# Weighing substitutions in a minibinder for a glutathione S-transferase domain

How can a small helical protein cover a surface that mixes oily side chains with charged and polar ones? It has to shield the hydrophobic patches from water without burying polar groups that lack a partner. Here a 66-residue minibinder faces that problem on a glutathione S-transferase C-terminal domain-containing protein from Rotaria magnacalcarata.

Target sequence: MKKNPTNPLARKFQNGLNSLNSLVRKSSTSFYYDQPEPTIADYFVFEAYTAARDYCRKLLPDEEDYQSLVKLKQMMRERPALANYFSKGLLFRCFTGSPKDSEYMARLATIF

Starting binder: SAGKMYTPAEVAEALILMMDPDERRRFEESDDSDERIRIRALAMFQLADVLIRTGMSVAEIIEALN

Structure prediction before any mutation:
Amino acid sequence: MKKNPTNPLARKFQNGLNSLNSLVRKSSTSFYYDQPEPTIADYFVFEAYTAARDYCRKLLPDEEDYQSLVKLKQMMRERPALANYFSKGLLFRCFTGSPKDSEYMARLATIF
Amino acid sequence: SAGKMYTPAEVAEALILMMDPDERRRFEESDDSDERIRIRALAMFQLADVLIRTGMSVAEIIEALN
Repeated sequence: MKKNPTNPLARKFQNGLNSLNSLVRKSSTSFYYDQPEPTIADYFVFEAYTAARDYCRKLLPDEEDYQSLVKLKQMMRERPALANYFSKGLLFRCFTGSPKDSEYMARLATIF
Repeated sequence: SAGKMYTPAEVAEALILMMDPDERRRFEESDDSDERIRIRALAMFQLADVLIRTGMSVAEIIEALN
């Protein structure tokens, strides 16, 4: 896949990935601010990274350049509070609807 | 730690506020669900970046952007 610097979404995704990976790279807990438990910010990074890889794959650099985000994603997926959510196949349904998608809003409220 | 620093409505509003005018128009008007998903995912990255860099709650971010 050609890197396309004229695609505004691709550029913004790359900037976001670089910023967010650098902010968690030195964390001893793999969560932002070295916190022992994730916060809503960690959840938003997890959701956005997952959706970007699943729906924007051709716009993104390879995952090997973003190992801290890969680790965050792994840790979030392994959490008991989220495991039931993923076993029901609900993650991608939260990203397939409009802003008024009540299922997305309901699932967001139950994750924390 | 602010255990309940957001509601679903606040998150939805904050995501819209992260979008530039062109992204917001496309998000609201496009019939292409994949395009809407991509725009929302970018907004999620941007909201997360603001949350992390500022330490603000979602409600505080909405107020600052309005």

Every structure here is predicted, and every binding outcome is inferred from those structures rather than measured. Each trial alters the parent, meaning the best design so far. Target residues are always marked as such, and all others belong to the binder.

## Trial 1: E23D/R38Y

E23, in the binder's second helix, forms a salt bridge with target K12, while R38, in the third, lies against target C56. Is E23D/R38Y likely to hurt the interaction?

Yes, the prediction is worse, so the parent stays. D23 keeps the bridge and Y38 spreads over target L9, F13, C56 and L59, so the contacts do not explain the loss.

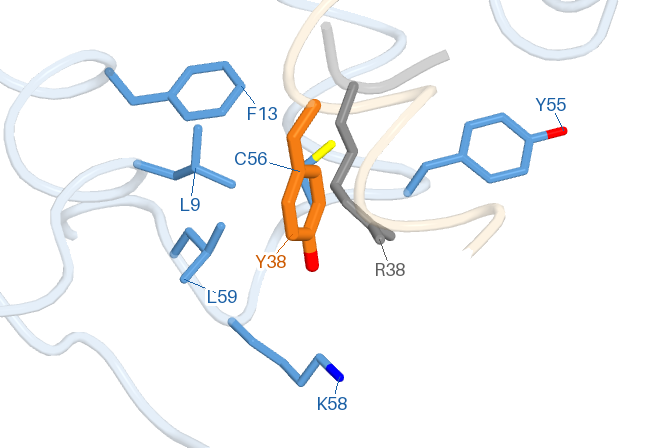
R38Y near target L9, F13, C56 and L59, with the old side chain gray, the new one orange and target residues blue. Throughout, dashed lines are the polar contacts of just the one model drawn; the text counts only contacts that most of the models share.

## Trial 2: R36K/I37H

In the third helix, R36 grazes target G97 and I37 rests on target Y55, F95 and T96. Does R36K/I37H strengthen or weaken the complex?

It weakens the modelled complex and is dropped. K36 has no steady partner, and H37 retains only target Y55. A polar ring may suit this patch less well than isoleucine.

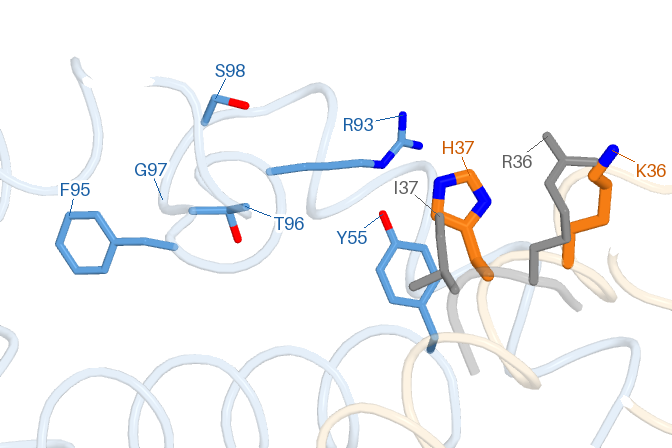
R36K/I37H beside target Y55, F95, T96 and G97.

## Trial 3: A12R/R38Q

A12, in the first helix, makes no lasting contact, and R38 meets target C56. If the parent acquires A12R/R38Q, which way does binding move?

Upward, by prediction, and this becomes the parent. R12 only brushes target S102, while Q38 lies against target C56 and L59. A neutral side chain may suit that nonpolar spot, though this trial cannot separate the two substitutions.

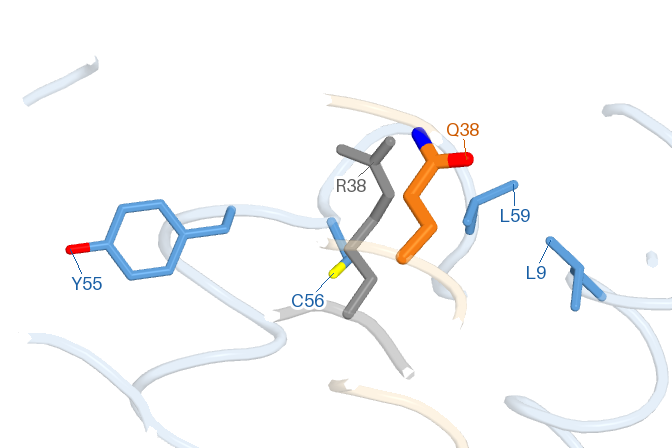
R38Q beside target C56 and L59.

## Trial 4: D20W/A41L

The loop residue D20 pairs with target K12, and A41, in the third helix, touches target F13 and F95. Should you prioritize D20W/A41L?

There is no particular reason to: computed binding is about the same, and the parent stays. W20 gives up the salt bridge, while L41 adds target A51. A loss and a gain may be cancelling.

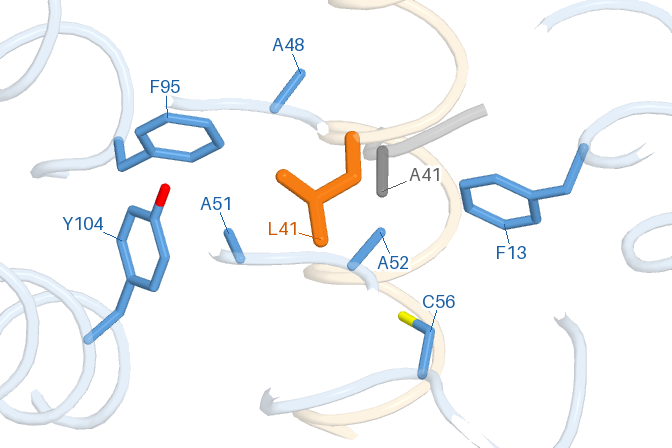
A41L among target F13, A51 and F95.

## Trial 5: L47S/D49L

Further along the third helix, L47 leans on target F44, while D49 hydrogen-bonds to target S19 and touches target L20. Is binding gained or reduced with L47S/D49L?

Predicted binding is greatly reduced, and the pair is discarded. The binder cannot be placed reliably, so its contacts are unknown. Plausibly, serine covers an aromatic ring poorly and leucine forfeits the hydrogen bond.

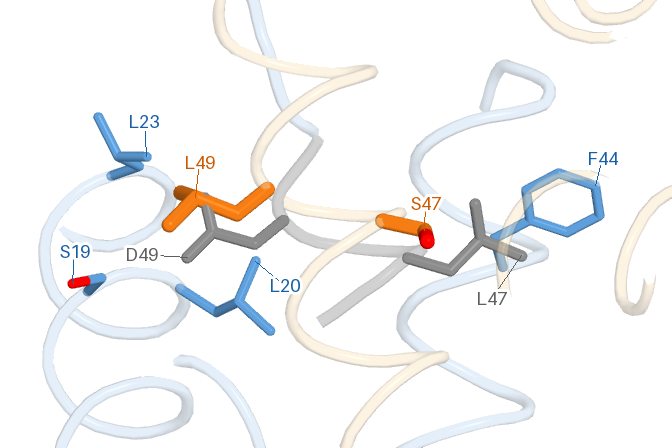
L47S/D49L with target S19, L20 and F44.

## Trial 6: L42N/A48P

Within the third helix, L42 sits against target K12 and F13, and A48 against target F44. Would you expect L42N/A48P to harm the interaction?

Yes, severely in the model, so the parent stands. N42 hydrogen-bonds to the backbone of target L9 and F13, but the binder shifts and D20 loses its salt bridge. Although P48 reaches target L20, F44 and V45, proline may distort the helix.

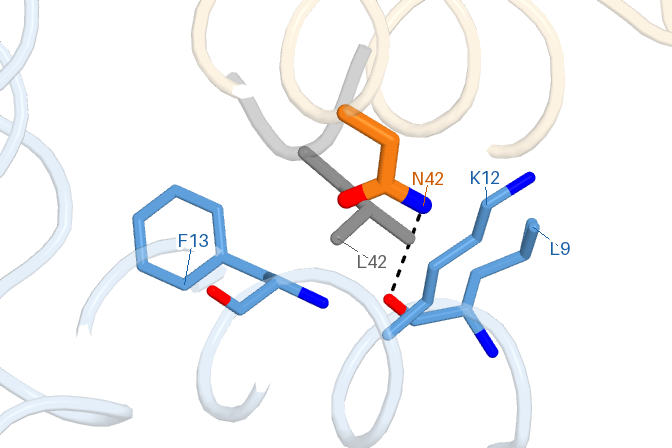
L42N beside target L9, K12 and F13.

## Trial 7: E23M/L42M

E23 pairs with the charge of target K12, and L42 covers target K12 and F13. Is the complex stronger or weaker with E23M/L42M?

It is predicted to be much weaker, and neither is kept. M42 adds target L9, but M23 loses the salt bridge and R40 loses a hydrogen bond to the backbone of target C94. Extra hydrophobic contact apparently cannot replace these polar links.

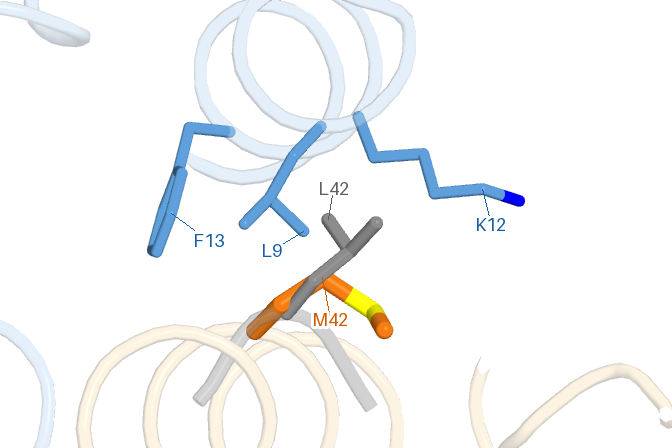
L42M against target L9, K12 and F13.

## Trial 8: F45Y/I52V

In the third helix, F45 nestles among target F13, L17, L20, A48, Y49 and A52. I52 touches target L23, Y32 and A41 and makes a backbone hydrogen bond with target Y33. Where would F45Y/I52V send binding?

Downward, the model suggests, so the parent remains. Y45 hydrogen-bonds to the backbone of target G16 but loses most of the pocket, perhaps because its hydroxyl fits poorly there. V52 keeps the backbone bond but no longer reaches target L23 or A41.

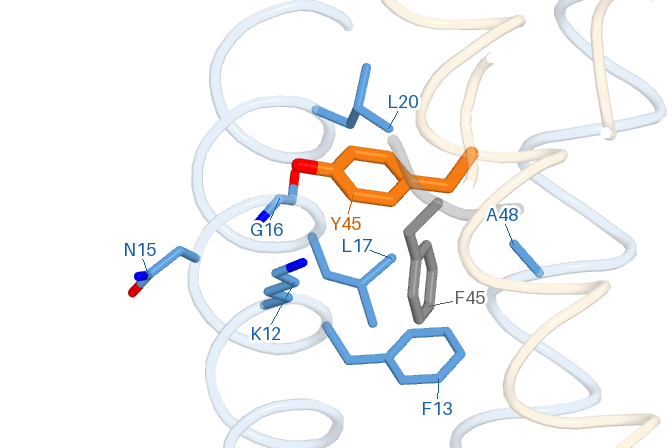
F45Y near target F13, G16, L17 and L20.

## Trial 9: D20Q/L47W

D20 bridges to target K12, and L47 contacts target F44. Does D20Q/L47W deserve priority?

No, expected binding falls steeply, and the pair is dropped. No dependable arrangement of the complex emerges. Since trial 4 tolerates losing the D20 bridge, crowding by tryptophan is the likelier cause, though unproven.

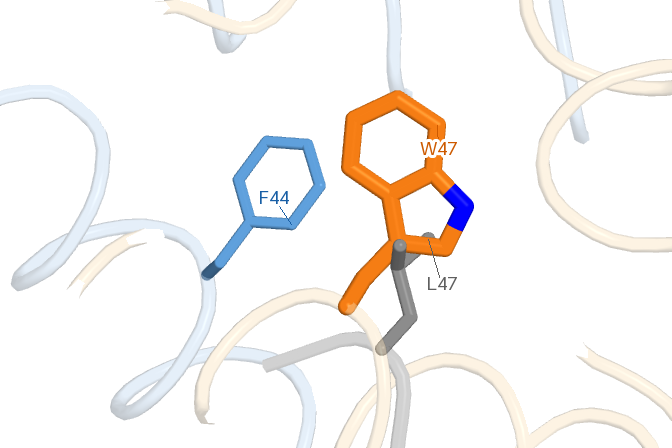
L47W beside target F44.

## Trial 10: S33Y/R53W

Early in the third helix, S33 has no steady partner. Much further along, R53 hydrogen-bonds to target S19 and lies on target L23. Does S33Y/R53W add binding or take it away?

It takes some away in the prediction and is set aside. Y33 reaches target T96 and W53 still covers target L23, but the missing hydrogen bond may matter more.

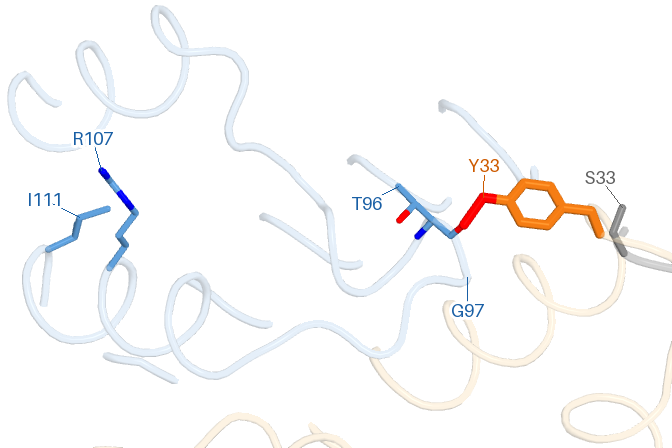
S33Y near target T96 and G97.

## Trial 11: I37G/Q38I

In this parent, I37 only skims target Y55, while Q38 meets target C56 and L59. Is I37G/Q38I likely to damage the interaction?

Yes, the computed loss is large, so the parent stays. G37 makes no stable contact, and I38 touches target L9, F13 and C56. Glycine may loosen the helix, which the contacts alone would not show.

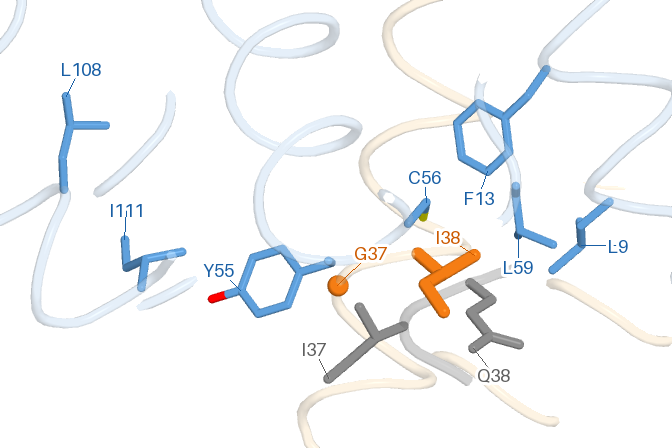
I37G/Q38I with target L9, F13, Y55 and C56.

## Trial 12: D49A

D49 hydrogen-bonds to target S19 and rests on target L20. Does D49A tighten or loosen the complex?

It loosens the predicted complex, so aspartate stays. Alanine loses the bond and scarcely reaches target L20. This lone substitution suggests that those contacts are useful, in keeping with trial 5.

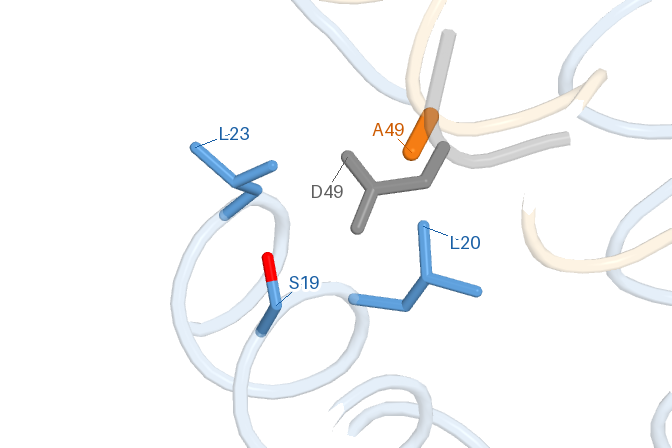
D49A beside target S19 and L20.

## Trial 13: R12N/M44I

R12 brushes target S102, and M44, in the third helix, contacts target F44, A48 and F95. Suppose the parent takes on R12N/M44I: which way does binding go?

Down, according to the model, and neither is adopted. N12 has no steady partner, while I44 keeps methionine's neighbours. The contacts offer no clear explanation.

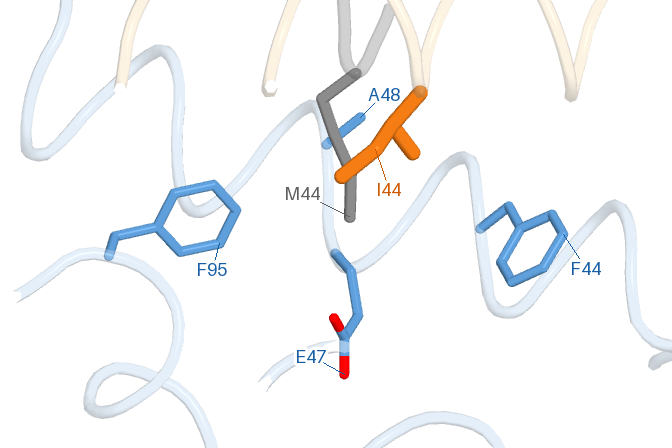
M44I among target F44, E47, A48 and F95.

## Trial 14: R12A

R12 still makes only glancing contact with target S102. Should R12A be high on your list?

Yes, predicted binding rises, giving a new parent. A12 has no steady contact, so arginine's bulk or charge may cost more than it returns. The design now differs from the start only by R38Q, which credits glutamine with the gain in trial 3.

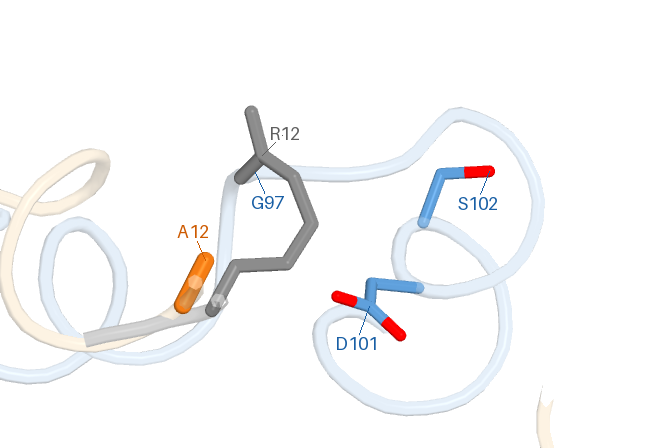
R12A near target G97, D101 and S102.

## Trial 15: R40I

R40, in the third helix, lies against target F95 and Y104. Is binding gained or lost with R40I?

Much is lost in the prediction, so arginine stays. I40 keeps only target F95. A short, branched side chain probably lacks the reach or charge that serves this position.

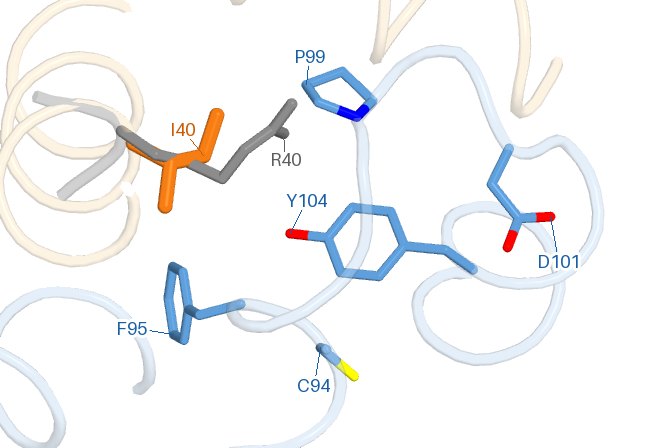
R40I with target F95, D101 and Y104.

## Trial 16: E29K/I37A

E29, in the second helix, has no regular contact, while I37 now touches target Y55 and Y104. Might E29K/I37A hurt the interaction?

Yes, it is predicted to, and the parent is retained. Neither new residue holds a contact, and R40 slips away from target Y104. As in trials 2 and 11, losing isoleucine's hydrophobic bulk may contribute.

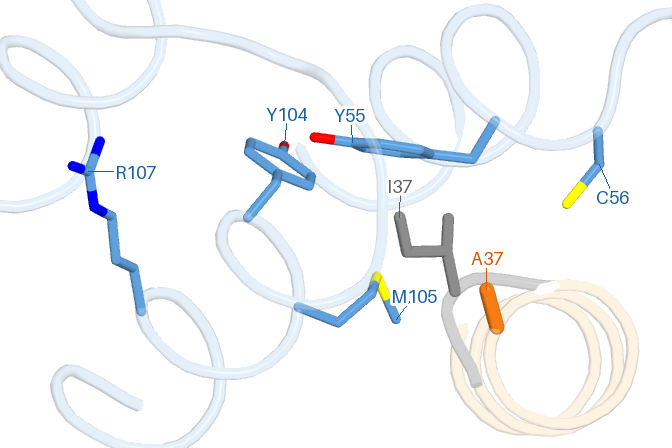
I37A near target Y55 and Y104.

## Trial 17: M44R/F45V

M44 touches target F44, E47, A48 and F95, while F45 fills the pocket around target F13, G16, L17 and A48. Will M44R/F45V strengthen or weaken the complex?

It strengthens the modelled complex, and both carry forward. R44 forms a salt bridge with target E47, V45 keeps those pocket contacts, and binder A48 settles on target F44 and V45. Charge pairing and closer seating may both help, but neither substitution is tested alone.

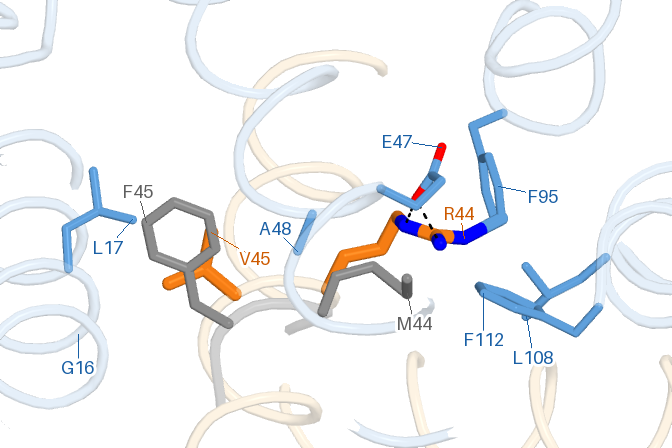
M44R/F45V with target G16, L17, E47, A48 and F95.

## Trial 18: Y6P/L51I

Y6, in the opening loop, touches target I40 and F44. L51, in the third helix, also meets target F44 and makes a backbone hydrogen bond with target Y33. In which direction would Y6P/L51I move binding?

Upward, in the computation, making this the parent. P6 lies on target F95 and M105, and I51 keeps only the backbone bond. M5 gains target L108 and V11 moves to target F95, suggesting that the binder's N-terminal segment finds a better seat.

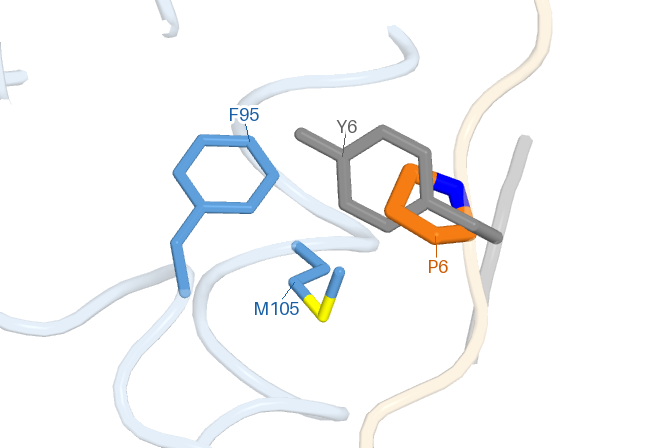
Y6P beside target F95 and M105, with the old binder laid onto the new pose.

## Trial 19: E23R/V45A

E23 touches target L9 and bridges to target K12, while V45 sits among target F13, G16, L17 and A48. Does binding grow or shrink with E23R/V45A?

Predicted binding shrinks sharply, and the parent stays. With no trustworthy placement of the binder, the reasons are inferences: arginine may repel target K12, and alanine may underfill the pocket.

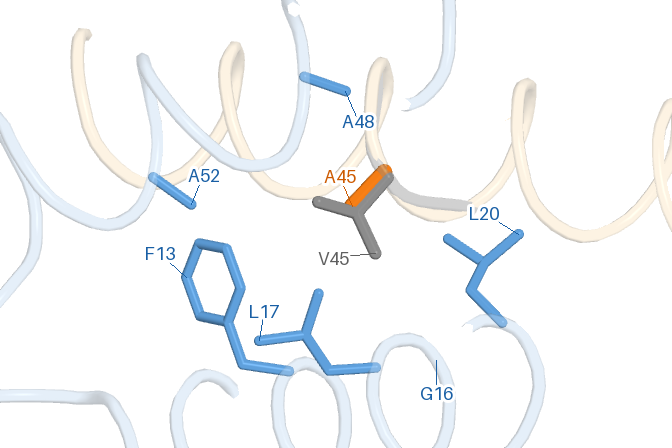
V45A near target F13, G16, L17 and A48, with the variant laid onto the parent's pose.

## The resulting design

The best design is that of trial 18. It carries Y6P/R38Q/M44R/F45V/L51I, has a confidently modelled interface and is predicted to bind far better than the start.

Final binder: SAGKMPTPAEVAEALILMMDPDERRRFEESDDSDERIQIRALARVQLADVIIRTGMSVAEIIEALN

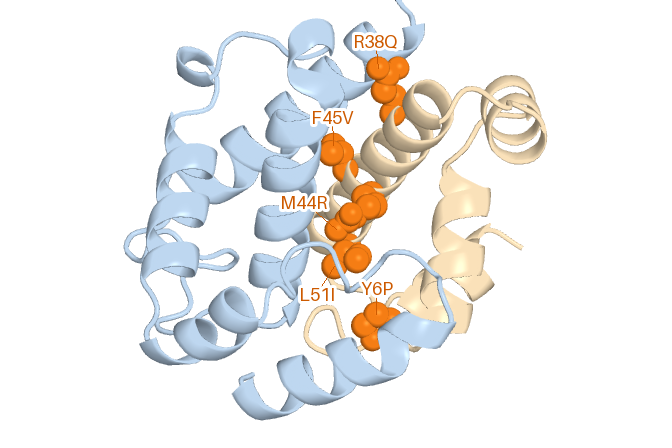
The final complex, with the target pale blue, the binder pale orange and side chains that differ from the start as orange spheres.

## What does this target want?

The predictions favor an interface carried by the third helix, with moderately sized hydrophobic residues: I37 on target Y55, L42 and V45 around target F13, L47 on target F44, and I52 by target Y32 and Y33. The opening loop extends this surface through M5 and P6 around target M105.

They also favor matched polar partners: E23 for target K12, R44 for target E47, and D49 and R53 for target S19. The clearest evidence supports small A12, neutral Q38, long R40 and hydrogen-bonding D49, since the other preferences rest on paired substitutions.

The models argue against proline or glycine within the third helix, positive charge facing target K12, tyrosine or alanine at position 45, and serine or tryptophan at position 47. Above all, they discourage trading polar partners for hydrophobic bulk, which brings no predicted gain in any variant here.